# An antibody Fv against a bacterial HEAT repeat protein

The target is a bacterial HEAT repeat domain-containing protein, or possibly one domain of it. The Fv faces a mostly helical site that includes a short loop.

Target sequence: MPFLFGKKKPVSENETFVALMQLARRDPDFREQISAILSMDDFHRKSALNSITDNMRMQNAPKDLVRAMESLADDAVAERALELIKNAK

Starting design: VH: QVQLQQSGPELVRPGVSVKISCKGSGYTFTNFEMHWVKQSHAKSLEWIGVFDPKTGDANYNQKFKGRATMTVDKSSSTAYMELARLTSEDSAIYYCARADDGYILTIAIGYWGQGTSVTVSS VL: DIVLTQSPASLAVSLGQRATISCRASESLDRNGHSFFNWFQQKPGQPPKLLISAVSNRESGVPARFIGSGSGTDFSLNIHPVEEDDTAMYFCQQSSKSPETFGGGTKLEIK

This is the structural model for those sequences.
């Protein structure tokens, strides 16, 4: 069980969210894909994330990773994620 | 094979509604957004809206909001678009169109139904 | 709404030559380095067919002679060499801002 589930923190400080952003920093293909999703309008972003997270569940991805991806449907989280990805360049 | 099979032509009088069906096959229906697009005889294309069959969320072009209603039946893999209070200006070909393939979305409209001709005449 | 203005409205091109179709957006389509901009081909009696997505990505089965390019407000579809089968209407389309919108179309003929 990830350490972060025992604590209440802003999503941008969640260890699982940080790990997701570190993956985006080091993997150009993943960074490009997540940047595209985060640059979509609200409707398309939420739709894309629902499809991605459903596929992750079918492939038995770790539940905390799925939740980190789902959190990008929140506008404030998405905006922060996009800032972190831009600064990593 | 991705296929979108639309209902047949409609000839109606002004003031009524039509409901067009679009049955998807050859793919997992709930995994892809469904668009509706109008094409008038001037060949101009007009986006009506997009529907997410997984969540039931919709985004309508404001021009059609209040007249167009998009719905789905997940169990039959069928999308519907109902257009109310028809006038002669609504005479057109109406397409359903599925989002393009690919895990990472380009938000492109990829696969189109054959079209449903709607003729509004007095 | 974002207006997409295509030019020319019609062009006739000799077999084997180059056709260039332009599409100008009334505001930038850029979203953090991404432009959700597409090209469609439509032949008589058929629905539109997606040719190019995300400005320059050719869809499966689309010949390499179709090249999309552009950024910001200015986009183009280049067809070289033009072949008989290319006679069609061509539409640009954007999904960067709701509502999604289409250009007015360009008729390409082989003379």
């Amino acid at each position: 069980m990830p350490f972060l589930f025992g604590k209440k923190k802003p999503v941008s400080e969640n260890e699982t969210f940080v790990a997701l952003m570190q993956l985006a920093r080091r993997d150009p293909d993943f960074r490009e894909q997540i940047s595209a999703i985060l640059s979509m309008d609200d409707f398309h972003r939420k739709s894309a994330l629902n499809s991605i997270t459903d596929n992750m569940r079918m492939q038995n991805a770790p539940k905390d990773l799925v939740r980190a991806m789902e959190s990008l449907a929140d506008d404030a989280v998405a905006e922060r994620a996009l800032e972190l990805i831009k600064n990593a360049k | 094979q991705v296929q979108l099979q639309q209902s047949g032509p409609e000839l109606v009088r002004p003031g009524v509604s039509v409901k067009i069906s679009c049955k998807g096959s050859g793919y997992t229906f709930t995994n892809f957004e469904m668009h509706w697009v109008k094409q008038s005889h001037a060949k101009s294309l007009e986006w009506i809206g997009v529907f997410d069959p997984k969540t039931g969320d919709a985004n309508y072009n404001q021009k059609f909001k209040g007249r167009a209603t998009m719905t789905v039946d997940k169990s039959s893999s069928t999308a519907y678009m109902e257009l109310a209070r028809l006038t002669s200006e609504d005479s057109a070909i109406y397409y359903c169109a599925r989002a393009d393939d690919g895990y990472i979305l380009t938000i492109a409209i990829g696969y189109w139904g054959q079209g449903t001709s709607v003729t509004v005449s007095s | 709404d974002i207006v997409l203005t295509q030019s020319p409205a019609s062009l006739a091109v000799s077999l084997g030559q180059r056709a260039t179709i332009s599409c100008r957006a009334s505001e930038s389509l850029d979203r953090n380095g991404h432009s959700f901009f597409n090209w469609f081909q439509q032949k008589p009696g058929q629905p539109p067919k997606l040719l190019i997505s995300a400005v320059s990505n050719r869809e499966s089965g689309v010949p390499a002679r179709f090249i999309g390019s552009g950024s910001g407000t200015d986009f183009s579809l280049n067809i070289h060499p033009v072949e008989e089968d290319d006679t069609a209407m061509y539409f640009c389309q954007q999904s960067s801002k709701s509502p999604e919108t289409f250009g007015g179309g360009t008729k390409l003929e082989i003379k």

Every structure and outcome here comes from computational prediction rather than measurement. Numbering is sequential along each chain; binder residues are marked VH or VL, and unmarked residues belong to the target.

Initially, CDR-H2 gathers around Phe43, CDR-H3 rests on Gln33, Ile37, Met40 and His44, and CDR-L1 hydrogen-bonds around Ser39.

## Round 1: VH alanine 58 to threonine, VL arginine 31 to lysine

Problem: VH Ala58 grazes Phe43, while VL Arg31 lies against Ser39 and hydrogen-bonds to it through its own backbone. What do these substitutions do?

Solution: The ranking hardly moves, so the starting design stays. Both new residues repeat the old contacts, as might be expected when the hydrogen bond comes from the backbone.

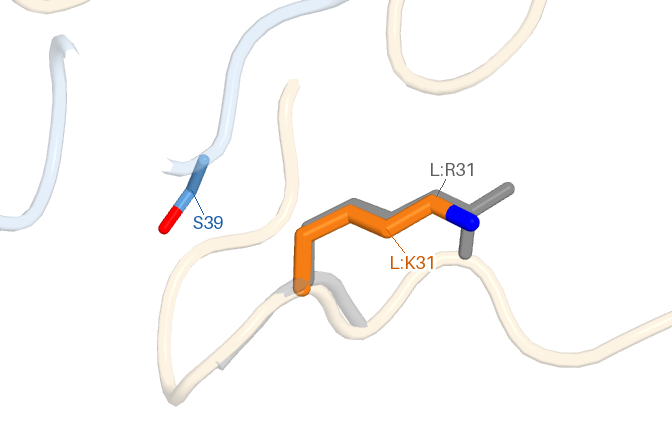
VL arginine 31 to lysine beside Ser39, with the old side chain gray, the new one orange and the target blue. Only one of the repeated predictions is pictured each time, with dashes for its possible hydrogen bonds; a bond that most other predictions lack is treated as absent in the text.

## Round 2: VH phenylalanine 51 to tryptophan, VL arginine 31 to leucine

Problem: VH Phe51 brushes Phe43, and VL Arg31 meets Ser39. How does a larger ring fare alongside an uncharged leucine?

Solution: The variant ranks far lower than the start. It cannot be placed reliably on the target, so no contacts explain the drop.

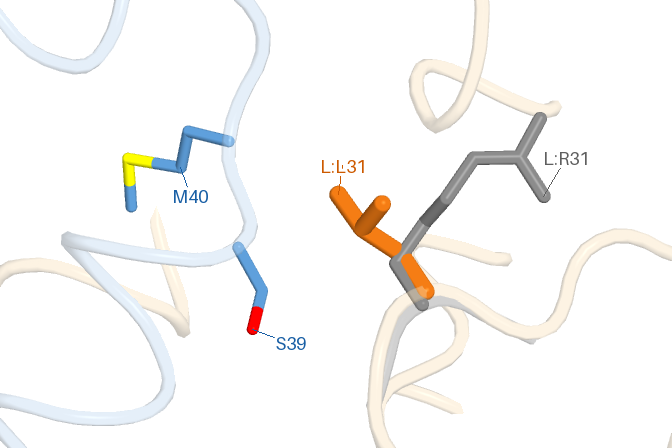
VL arginine 31 to leucine, overlaid on the earlier pose near Ser39 and Met40.

## Round 3: VH tyrosine 103 to phenylalanine, VL asparagine 32 to tryptophan

Problem: VH Tyr103 has no consistent target contact, whereas VL Asn32 hydrogen-bonds to Ser39 and Lys86 and touches Leu82. What follows from replacing both?

Solution: The pair is predicted to diminish binding greatly. VH Phe103 remains unengaged. VL Trp32 lies against Leu82 and Lys86 but makes neither hydrogen bond, a likely cost despite a new contact between VL His34 and Ser39.

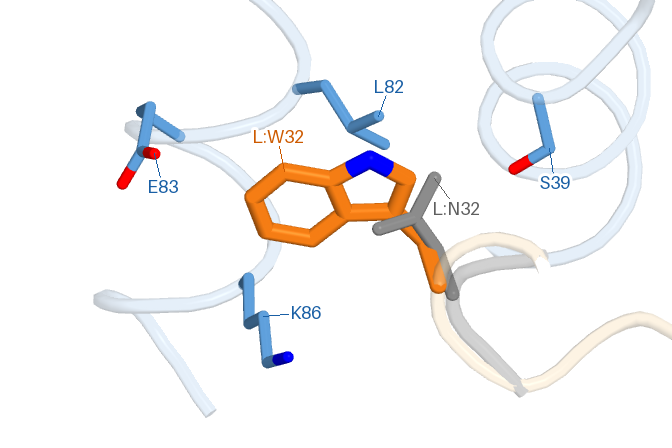
VL asparagine 32 to tryptophan among Ser39, Leu82, Glu83 and Lys86.

## Round 4: VH tyrosine 103 to phenylalanine, VL histidine 34 to tyrosine

Problem: VL His34 touches Glu32 and hydrogen-bonds to Ser35 and the backbone of Ala36. What happens when it changes along with the unengaged VH Tyr103?

Solution: This variant underperforms the start in silico. VL Tyr34 still covers Ser35 and Ala36 but hydrogen-bonds to the Glu32 backbone instead, and the bond between VL Arg31 and Ser39 rearranges. Histidine may fit these polar groups better, though VH Phe103, still without a steady contact, could contribute.

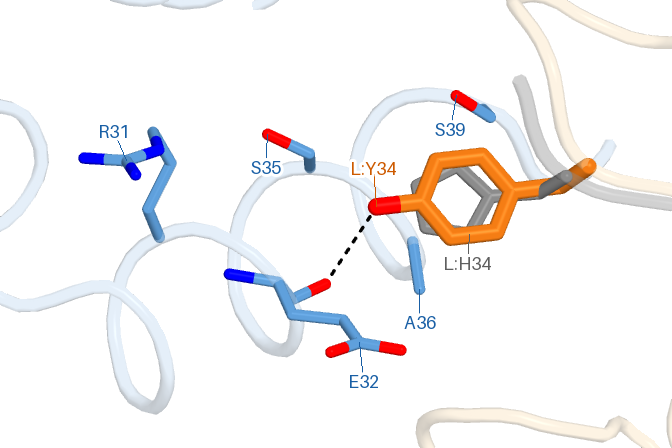
VL histidine 34 to tyrosine near Glu32, Ser35, Ala36 and Ser39.

## Round 5: VH tyrosine 103 to asparagine, VL phenylalanine 36 to isoleucine

Problem: VL Phe36 rests on Ser39 and Met40, while VH Tyr103 lacks a steady partner. What does removing both rings do?

Solution: The design ranks far below the start and yields no trustworthy pose. The Met40 surface may prefer a flat ring, but no contacts are available to support that inference.

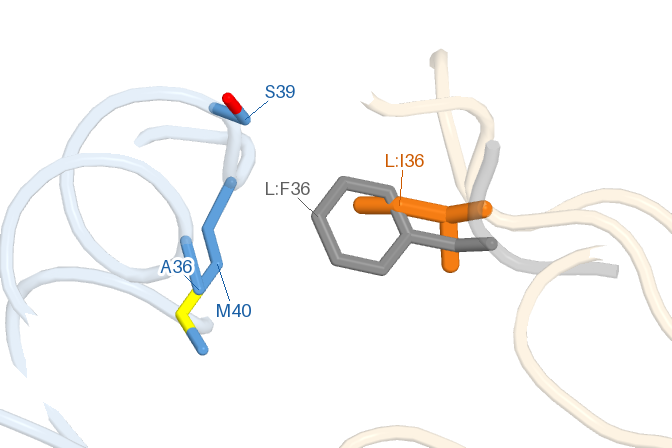
VL phenylalanine 36 to isoleucine with Ala36, Ser39 and Met40.

## Round 6: VH asparagine 59 to tyrosine, VL asparagine 32 to tryptophan

Problem: VH Asn59 sits against Phe43, and VL Asn32 bonds to Ser39 and Lys86. How do aromatics fare here?

Solution: They underperform the start by a wide margin in silico, leaving the pose uncertain. Both pairs containing VL Trp32 fall sharply, which casts suspicion on it without isolating it.

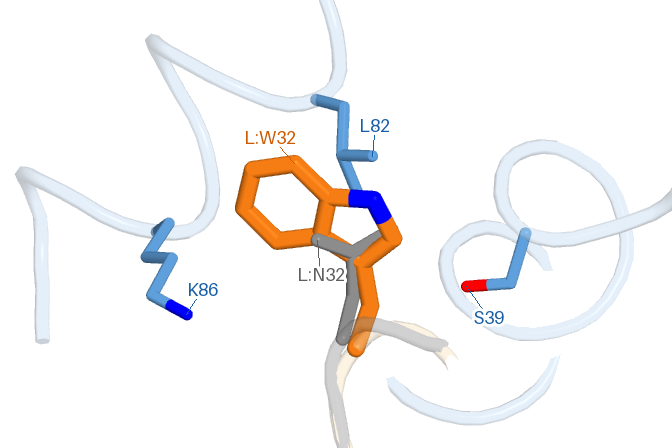
VL asparagine 32 to tryptophan beside Ser39, Leu82 and Lys86.

## Round 7: VH tyrosine 103 to asparagine, VH isoleucine 107 to proline

Problem: VH Ile107 leans on Met40 and His44, while VH Tyr103 makes no lasting contact. How does the design respond?

Solution: It ranks lower, leaving the start as the best design so far. VH Pro107 keeps both contacts and VH Asn103 gains none, while VH Asp52 loses its hydrogen bond to Ser47. Proline's rigid backbone may distort the loop.

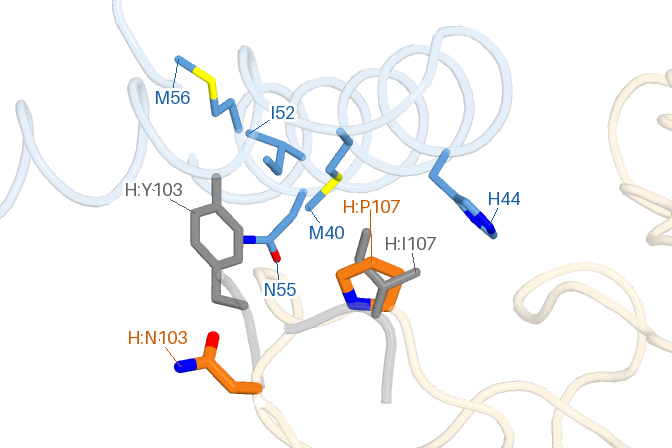
VH isoleucine 107 to proline and tyrosine 103 to asparagine, with Met40, His44 and Ile52.

## Round 8: VH asparagine 31 to arginine, VH phenylalanine 51 to leucine

Problem: VH Asn31 only skims Ser51, as VH Phe51 does Phe43. What comes of changing these marginal contacts?

Solution: The pair is predicted to boost binding and is carried forward. The VH Arg31 backbone hydrogen-bonds to Ser51, and VH Leu51 stays marginal. VH Ile104 reaches Ala48, while VH Asp52 loses its bond to Ser47. The loops may settle more favorably against the helix, through either substitution.

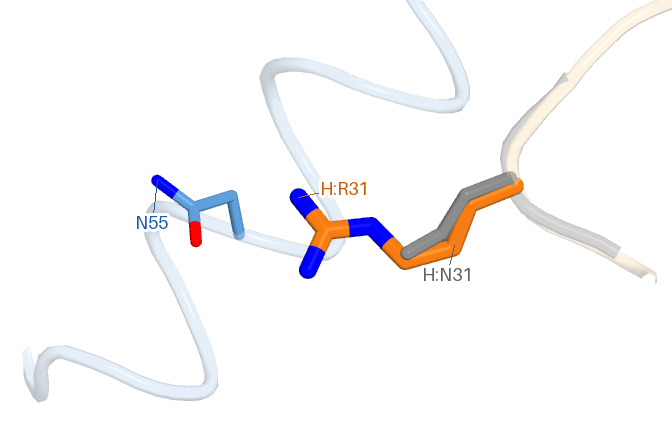
VH asparagine 31 to arginine near Asn55.

## Round 9: VH isoleucine 104 to phenylalanine, VH leucine 105 to phenylalanine

Problem: In the best design so far, VH Ile104 contacts Ala48 and Ile52, and VH Leu105 contacts Gln33 and Ile37. What difference do rings make?

Solution: The ranking is much the same, and neither is kept. VH Phe104 meets Gln33 and Ile52, and VH Phe105 only Gln33, so the extra bulk seems merely to redistribute packing.

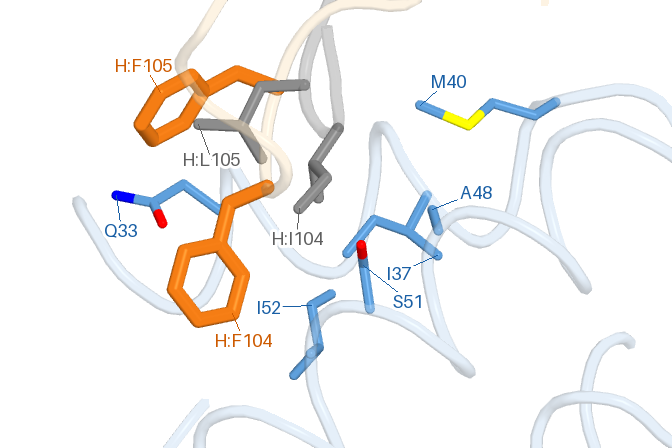
VH isoleucine 104 and leucine 105, each to phenylalanine, with Gln33, Ile37, Ala48 and Ile52.

## Round 10: VH aspartate 52 to arginine, VH leucine 105 to glutamate

Problem: VH Asp52 now just brushes Phe43, Ser47 and Asn50, while VH Leu105 lies on Gln33 and Ile37. What do the altered charges bring?

Solution: The variant ranks higher and becomes the best design so far. VH Arg52 lies against Phe43 and hydrogen-bonds to its backbone and to Ser47; VH Glu105 has no stable contact. VH Arg31 now bonds to Ser51 by its side chain, and VH Glu33 loses its bond to His44. Arginine's reach and hydrogen-bond donors plausibly help, though its effect is not isolated.

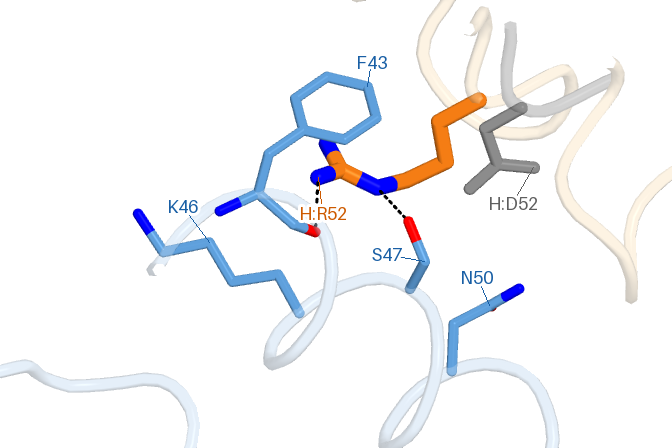
VH aspartate 52 to arginine with Phe43, Lys46, Ser47 and Asn50.

## Round 11: VH isoleucine 104 to valine, VL serine 98 to arginine

Problem: VH Ile104 now touches Gln33 and Ile37, and VL Ser98 scarcely reaches Asp41. What if one shrinks and the other gains a charge?

Solution: Predicted binding is essentially unchanged, and the pair is set aside. VH Val104 adds Ala36 to its contacts, while VL Arg98 meets Asp41 and forms a salt bridge with Asp42. The cost of shedding water may offset that attraction.

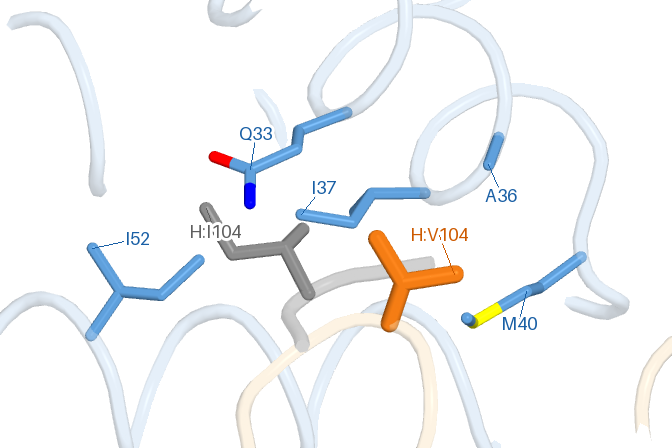
VH isoleucine 104 to valine near Gln33, Ala36 and Ile37.

## Round 12: VH tyrosine 103 to tryptophan, VH threonine 106 to leucine

Problem: Neither VH Tyr103 nor VH Thr106 consistently touches the target. How do larger, more hydrophobic side chains compare?

Solution: The variant outperforms the best design so far in silico and replaces it. VH Trp103 nestles against Phe30, Gln33, Ile52 and Met69, and VH Leu106 against Ala48, Ser51 and Ile52. VH Glu33 regains its His44 bond, while VH Ile104 leaves Ile37. Together, the substitutions probably help by shielding a largely nonpolar patch from water.

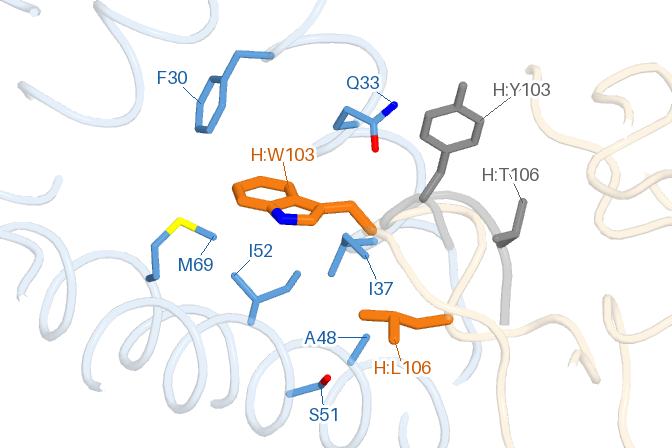
VH tyrosine 103 to tryptophan and threonine 106 to leucine, with Phe30, Gln33, Ala48, Ile52 and Met69.

## Round 13: VH isoleucine 107 to phenylalanine, VL phenylalanine 36 to tyrosine

Problem: VH Ile107 covers Met40 and His44, and VL Phe36 covers Ala36, Ser39 and Met40. What do an added ring and hydroxyl do?

Solution: The variant ranks about level and is not adopted. VH Phe107 additionally reaches Ile37 and Ala48, while VL Tyr36 stays on Met40 and hydrogen-bonds to the Ala36 backbone. This region may already be adequately packed.

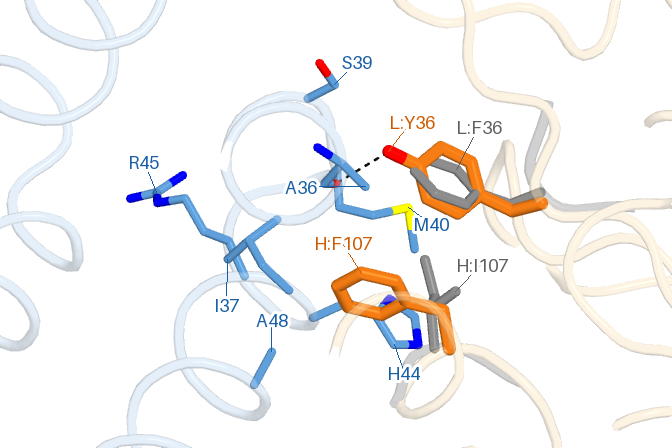
VH isoleucine 107 to phenylalanine and VL phenylalanine 36 to tyrosine, with Ala36, Ile37, Met40, His44 and Ala48.

## Round 14: VH isoleucine 104 to valine, VL arginine 31 to tyrosine

Problem: VH Ile104 touches Glu32, Gln33 and Ala36, its backbone bonding to Gln33, while VL Arg31 now bonds to the Ser39 backbone. How does this pair rank?

Solution: It roughly ties with the best design so far, which stays. VH Val104 retains only the packing against Gln33 and Ala36, and VL Tyr31 bonds to Ser39 through its own backbone. Both positions appear tolerant.

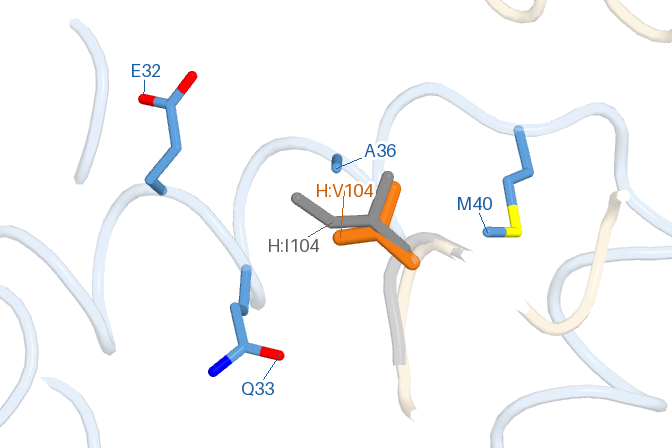
VH isoleucine 104 to valine beside Glu32, Gln33, Ala36 and Met40.

## Round 15: VL arginine 31 to lysine, VL asparagine 32 to threonine

Problem: Both residues hydrogen-bond to Ser39, and VL Asn32 also to Lys86. What is the effect of shorter polar replacements?

Solution: Little changes in the ranking, and neither is retained. VL Thr32 and the VL Lys31 backbone both bond to Ser39; the threonine loses Lys86 but touches Leu82. Ser39 may be the more important partner.

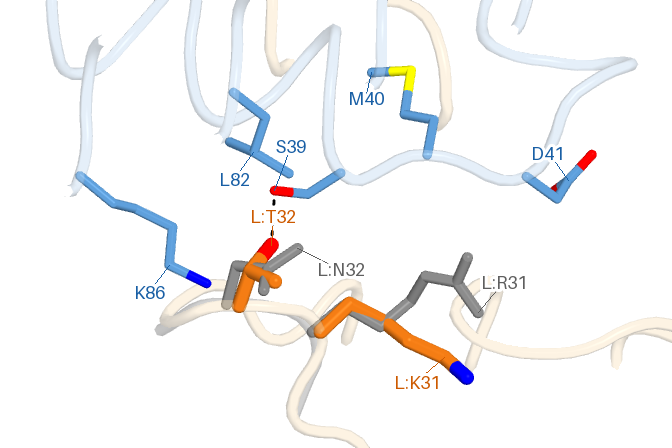
VL asparagine 32 to threonine and arginine 31 to lysine, near Ser39, Leu82 and Lys86.

## What does this target want from a binder?

The best design overall comes from round 12 and ranks far higher than the start, with a confidently predicted interface. Its substitutions all lie in VH: asparagine 31 to arginine, phenylalanine 51 to leucine, aspartate 52 to arginine, tyrosine 103 to tryptophan, leucine 105 to glutamate and threonine 106 to leucine.

Final design: VH: QVQLQQSGPELVRPGVSVKISCKGSGYTFTRFEMHWVKQSHAKSLEWIGVLRPKTGDANYNQKFKGRATMTVDKSSSTAYMELARLTSEDSAIYYCARADDGWIELIAIGYWGQGTSVTVSS VL: DIVLTQSPASLAVSLGQRATISCRASESLDRNGHSFFNWFQQKPGQPPKLLISAVSNRESGVPARFIGSGSGTDFSLNIHPVEEDDTAMYFCQQSSKSPETFGGGTKLEIK

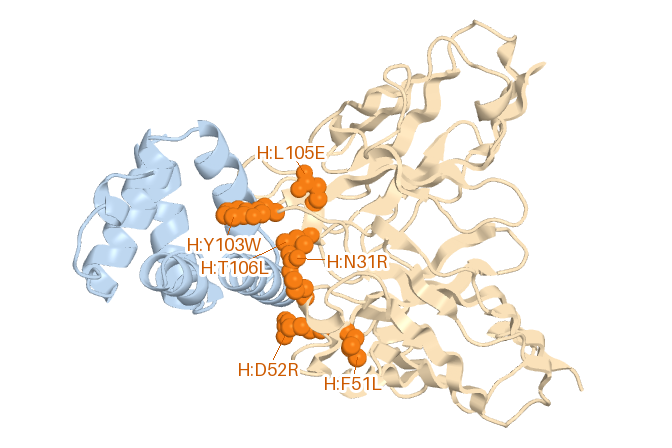
The final complex, with the target pale blue, the binder pale orange and side chains that differ from the start as orange spheres.

Because the substitutions come in pairs, individual preferences are inferences. The predictions favor bulky hydrophobic side chains, VH Trp103 and VH Leu106, on the patch around Phe30, Ile52 and Met69. Along the helix from Phe43 to Ser51, they favor long hydrogen-bond donors, VH Arg31 and VH Arg52, beside the original VH Glu33. Around Ser39 and Met40, they favor a small polar residue at VL 32, histidine at VL 34, an aromatic ring at VL 36, and isoleucine or phenylalanine at VH 107.

The predictions argue most consistently against tryptophan at VL 32. They also disfavor the pairs containing VH Trp51 with VL Leu31, and those combining phenylalanine or asparagine at VH 103 with VL Tyr34, VL Ile36 or VH Pro107. Varying the hydrophobic residue at VH 104, or adding a salt bridge from VL 98, brings no evident predicted gain.